Interviewer: Which surface of the target, a bacterial PIN domain-containing protein, does this nanobody cover? Here are the sequences, each numbered sequentially, with no antibody numbering scheme.

Target: MIYLDTHIVVWLYSGDIGRLSNLSIALINEHDLFVSPIVILELQYLYEIKRITKKASDVIADLSNRIGLEVCNKDFINIITKATNLKWTRDPFDRIIVSNAALGGDVLVTKDQAMLNNYNNSKW

Starting binder: QLQLVESGGGLVQAGGSMRLSCAASGTTGPVFKGWHRQAPGKQRELVAKILNGVTYYDDSVKGRFTISRDNTKNTVYLQMNSLKVEDTAVYYCAAIDSDDVDTDYWGQGTQVTVSS

Designer: It covers a mostly helical patch, where the target's nonpolar I17, L23, I25 and I28 lie among the polar N22, N29 and E30. The binder's CDR2 sits against I17, I25 and I28, CDR1 meets N29, and CDR3 reaches N22, L23 and E30. All structures and binding effects here are computed, and none is measured.

Interviewer: Each step is compared with the baseline, the best design so far. Does L51→P in CDR2 make a better binder?

Designer: No, it is predicted to be a far poorer one. The binder's L51 nestles among target residues I17, I25, I28 and N29, while the proline variant has no reliable bound arrangement. Proline is shorter and constrains the backbone, so it probably cannot reproduce leucine's fit.

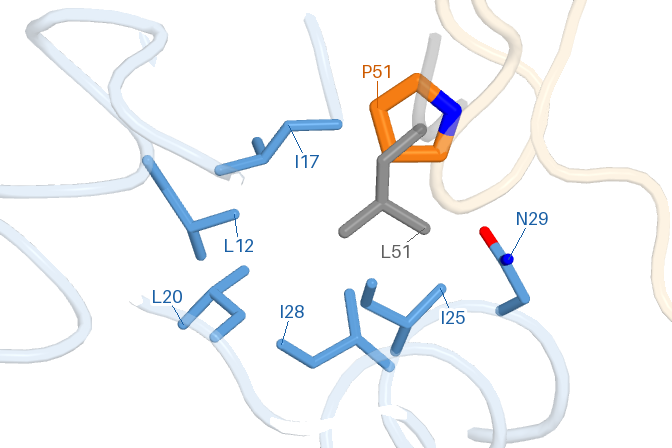
L51→P is shown near target I17, I25, I28 and N29, with the old side chain gray, the new one orange and target residues blue. Each close-up shows one of several predicted models, with close polar atoms joined by dashes; the description keeps to bonds found in a majority of the models.

Interviewer: If CDR3 carries V101→Q, does binding get stronger?

Designer: No, predicted binding weakens sharply. The binder's V101 rests against target N22 and L23, and its backbone hydrogen-bonds to N22. The variant cannot be placed confidently, but I infer that a long, polar side chain is a poor match for a snug spot beside a leucine.

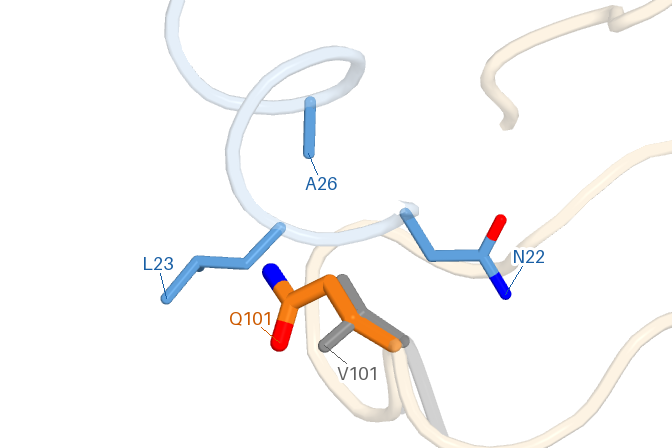
V101→Q is shown with target N22, L23 and A26.

Interviewer: Does L51→Y weaken or strengthen the binder's grip?

Designer: It greatly weakens the modelled grip. No dependable structure shows where the tyrosine goes. Its broad ring and hydroxyl may be hard to accommodate where leucine meets the target's isoleucines.

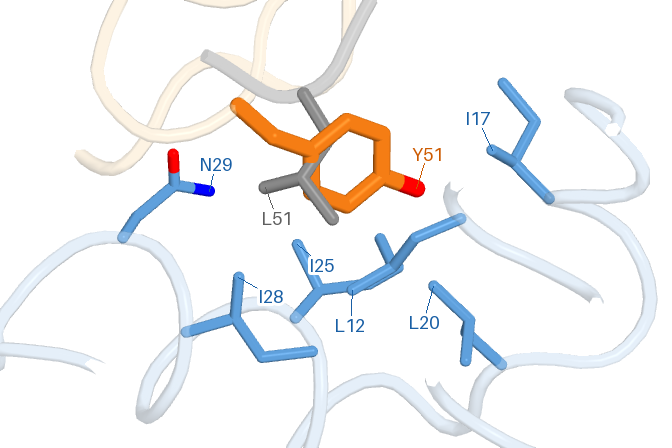
L51→Y is shown with target I17, I25, I28 and N29.

Interviewer: Would L51→I disrupt binding?

Designer: Yes, binding is expected to suffer, though less than with proline or tyrosine. Isoleucine matches leucine in size but branches nearer the backbone. Its contacts are uncertain, yet the result suggests that shape matters here as well as hydrophobicity.

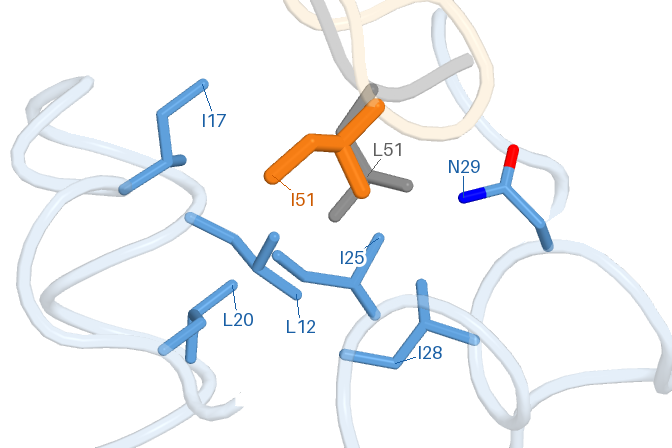
L51→I appears beside target I17, I25, I28 and N29.

Interviewer: Is the version with G53→L in CDR2 a better binder?

Designer: No, it is a poorer one in the prediction. The binder's G53 only grazes target R66 and I67, and the variant's placement is unclear. There may be little room for a side chain, or the loop may need backbone angles that glycine adopts most easily.

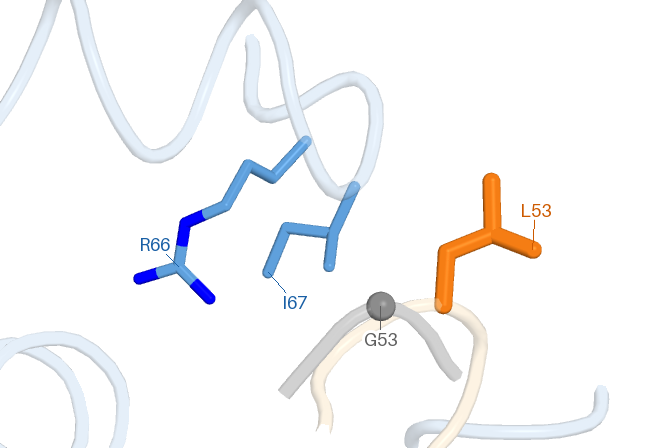
G53→L is shown with target R66 and I67.

Interviewer: With V31→W/V101→I, in CDR1 and CDR3, would binding get stronger?

Designer: No, it is predicted to become much weaker. In the baseline, V31 lies against target N29, and V101 against target N22 and L23. Both replacements add bulk, so crowding is plausible, but there is no trustworthy model of the complex and neither can be blamed alone.

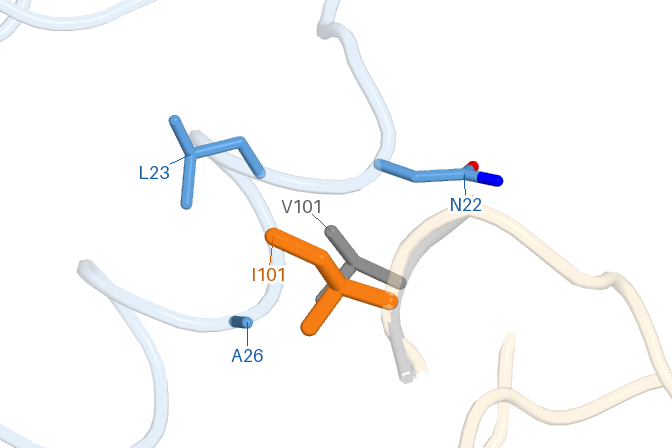
V101→I is shown with target N22, L23 and A26.

Interviewer: What does L51→F do to the binder's grip?

Designer: It loosens the predicted grip greatly. What replaces leucine's contacts is again uncertain. Phenylalanine lacks tyrosine's hydroxyl and also fares badly, which points to the ring itself as a poor fit among target I17, I25 and I28.

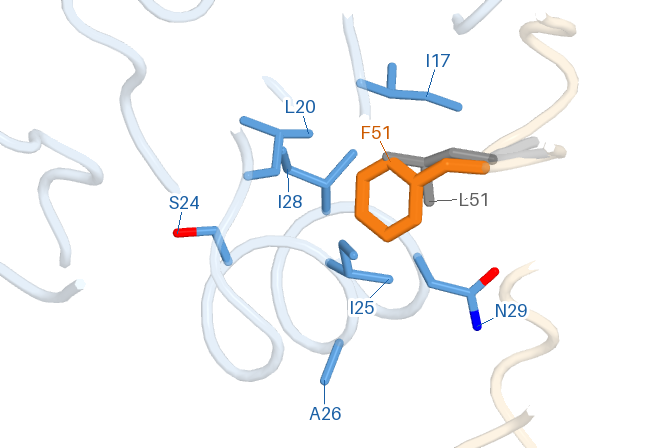
L51→F is laid onto the earlier design's pose, near target I17, I25, I28 and N29.

Interviewer: Does G53→I disrupt binding?

Designer: Yes, computed binding is impaired. No reliable structure shows isoleucine building on glycine's faint contact with target R66 and I67. As with leucine, limited space or backbone strain could be responsible. The starting design remains the baseline.

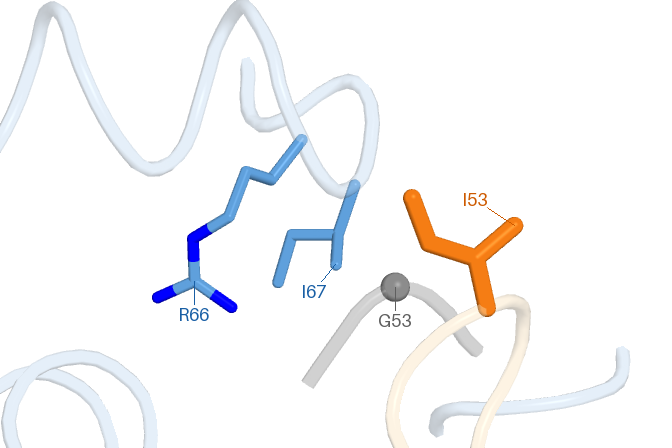
G53→I appears beside target R66 and I67.

Interviewer: Does V54→I in CDR2 give a better binder?

Designer: Yes, it is predicted to bind better, and it becomes the baseline. Valine touches only target I17, whereas isoleucine also reaches L12 and I67. The wider nonpolar contact presumably outweighs the loss of a hydrogen bond from binder N52 to the backbone of target I28.

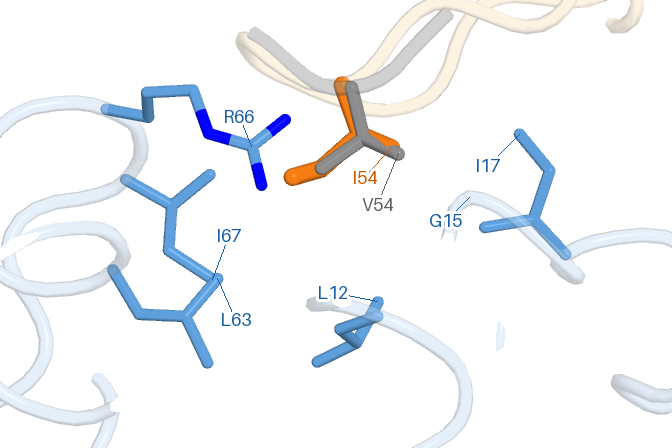
V54→I is shown with target L12, I17 and I67.

Interviewer: If the same loop also carries N52→K, does binding strengthen?

Designer: Yes, modelled binding gets stronger, and the replacement is carried forward. In the baseline, N52 simply leans on target I67. Lysine keeps that contact, lies along I28 and hydrogen-bonds to the target backbone at I28 and H31, while its own backbone bonds to target N29. Its long chain probably lets the amino group reach backbone oxygens exposed near the end of the helix.

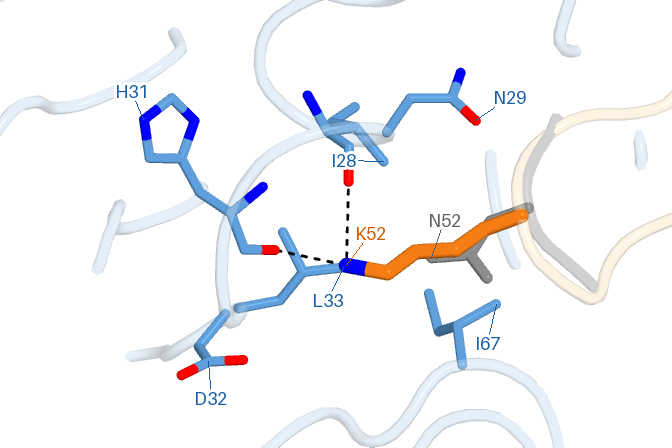
N52→K is shown with target I28, N29, H31 and I67.

Interviewer: Does S98→K in CDR3 loosen or tighten the grip?

Designer: It tightens the predicted grip and joins the baseline. Serine hydrogen-bonds to target E30, whereas lysine rests against it without that bond. Attraction between opposite charges may help, although no salt bridge appears, so the contacts do not fully explain the gain.

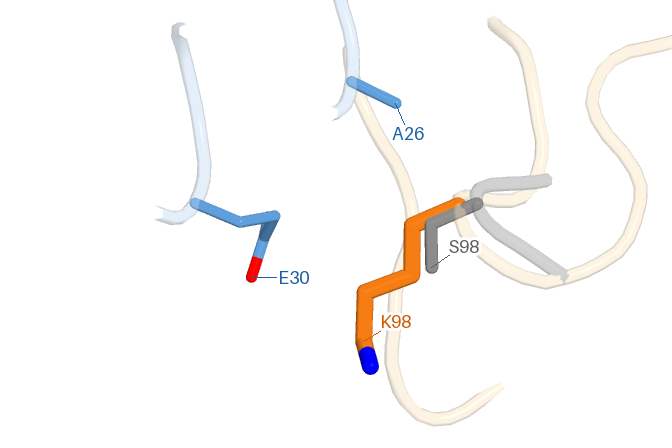
S98→K is shown with target A26 and E30.

Interviewer: Would V31→Q in CDR1 disrupt binding?

Designer: Yes, it is expected to reduce binding, so valine stays. Glutamine retains the contact with target N29, adds A26, and hydrogen-bonds to N29 and E30. Meanwhile binder L51 and K52 stop packing against N29, though the K52 backbone gains a bond to it. The new bonds may not repay the lost packing and the cost of stripping water from an amide.

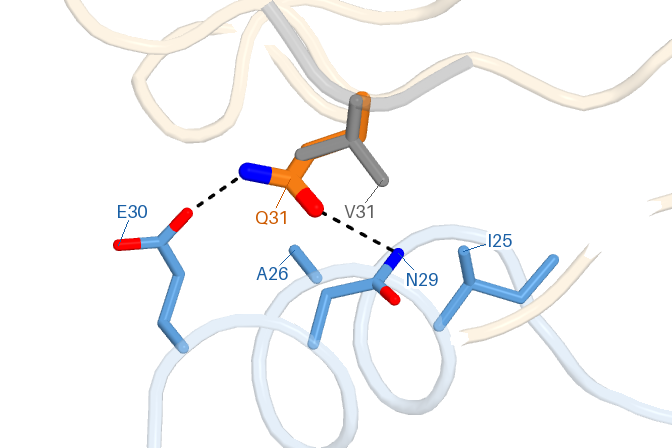
V31→Q is shown with target A26, N29 and E30.

Interviewer: Is the K52→I version a better binder than the baseline?

Designer: No, it is computed to be poorer. Isoleucine still touches target N29 and I67, but loses the packing with I28 and the hydrogen bonds to the I28 and H31 backbone. Binder L51 also parts from N29. The likely problem is a side chain with no hydrogen-bond donor.

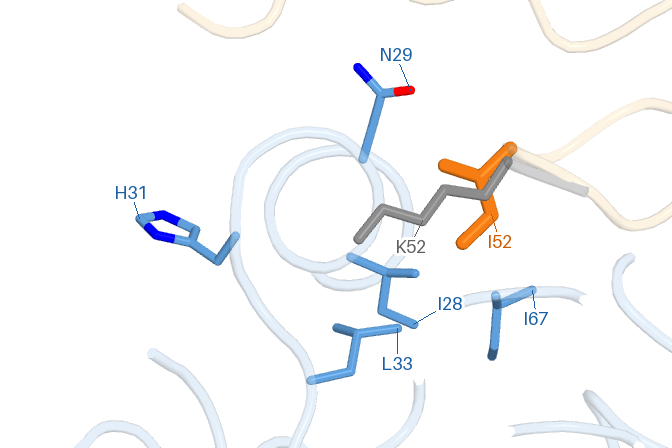
K52→I is shown with target I28, N29, H31 and I67.

Interviewer: Would binding get stronger with K52→M?

Designer: No, predicted binding falls steeply, and lysine stays. Methionine preserves the packing with target I28, N29 and I67, but the bonds to the target backbone vanish, as does binder L51's contact with N29. That suggests length cannot substitute for the amino group. The contacts do not explain why methionine costs more than isoleucine.

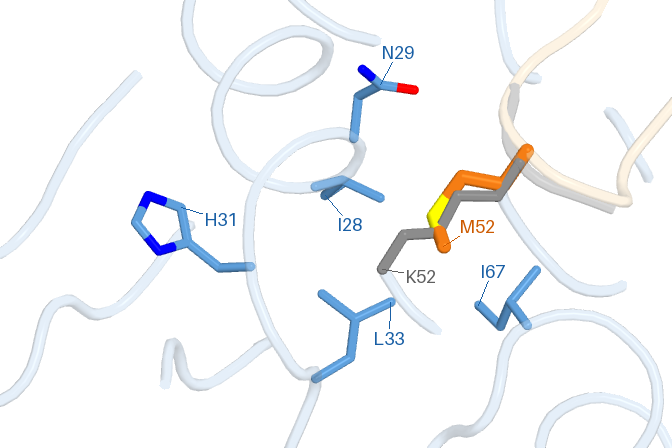
K52→M appears beside target I28, N29, H31 and I67.

Interviewer: Does I54→V/Y56→Q in CDR2 weaken or strengthen the grip?

Designer: The pair strengthens the modelled grip, and both enter the baseline. Returning to valine gives up target L12 and I67, and binder K52 loses its packing with I28. However, where Y56 hardly reaches target G15, glutamine lies along G15, D16 and I17 and hydrogen-bonds to the backbone of I17 and G18. Those bonds may outweigh the losses, though this step alone cannot separate the replacements.

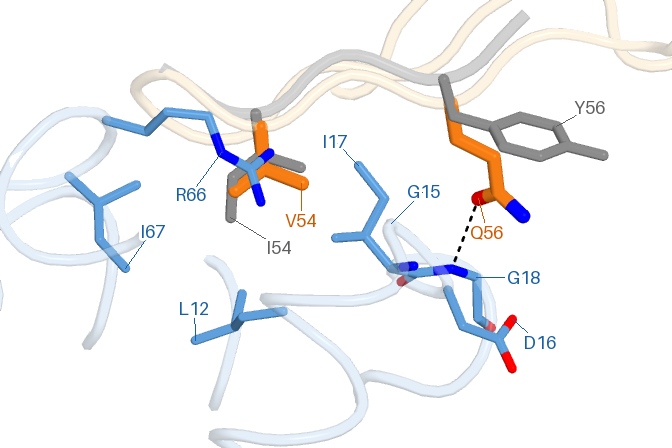
I54→V/Y56→Q is shown with target L12, G15, D16, I17, G18 and I67.

Interviewer: Would Q56→Y on its own disrupt binding?

Designer: Yes, binding is predicted to decline, so glutamine stays. Tyrosine touches only target G15 and loses the bonds to the I17 and G18 backbone, although binder K52 regains its packing with I28. With V54 held constant, this step isolates glutamine's advantage, which probably comes from its amide pairing with the target backbone.

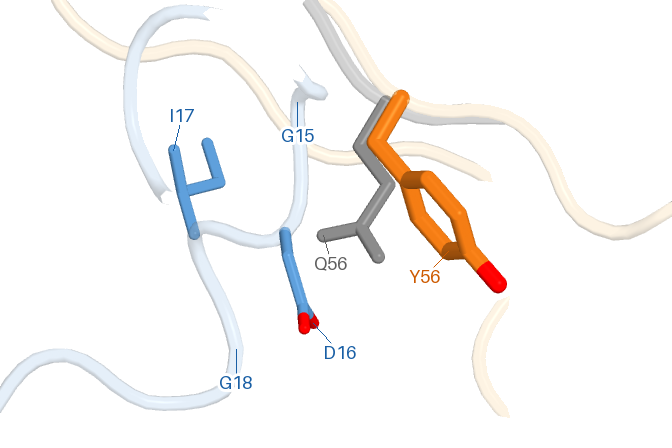
Q56→Y is shown with target G15, D16, I17 and G18.

Interviewer: Which design ranks highest overall?

Designer: The one carrying N52→K/Y56→Q/S98→K, with position 54 back at valine. It is predicted to bind far better than the start, and its interface is modelled with confidence.

Its sequence is: QLQLVESGGGLVQAGGSMRLSCAASGTTGPVFKGWHRQAPGKQRELVAKILKGVTQYDDSVKGRFTISRDNTKNTVYLQMNSLKVEDTAVYYCAAIDKDDVDTDYWGQGTQVTVSS

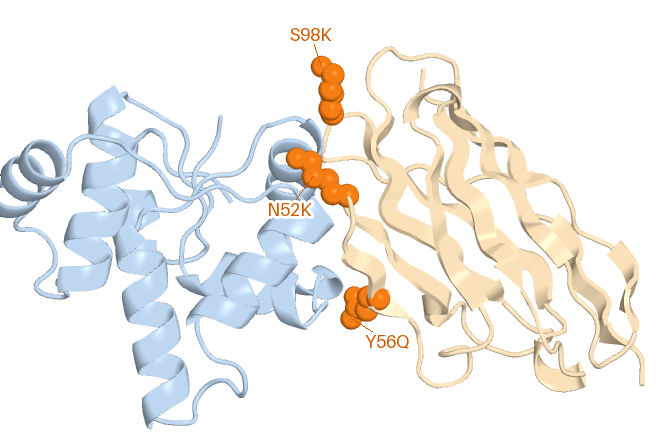
The whole final complex is shown with the target pale blue, the binder pale orange and the side chains that differ from the start as orange spheres.

Interviewer: What does this target want from a binder?

Designer: The predictions favor a closely fitted nonpolar centre flanked by hydrogen bonds to the target backbone. In CDR2, that means leucine at 51 against target I17, I25 and I28, lysine at 52 reaching the backbone of I28 and H31, and glutamine at 56 reaching that of I17 and G18. Binder position 54 suits a branched nonpolar residue. Isoleucine beats valine in the starting design, but is untested alongside Q56.

Elsewhere they favor lysine at 98 beside target E30 and compact valines at 31 and 101. Binder K33 and D104 hydrogen-bond to target N22, I96 rests against it, and framework R69 bonds to target N29, though no step tests these positions.

They disfavor proline, aromatic rings or even isoleucine at binder position 51, bulky aliphatic residues in place of G53, nonpolar substitutes for K52, tyrosine at 56, and glutamine at 31 or 101. As position 31 suggests, extra hydrogen bonds need not improve predicted binding when they disturb the packing around them.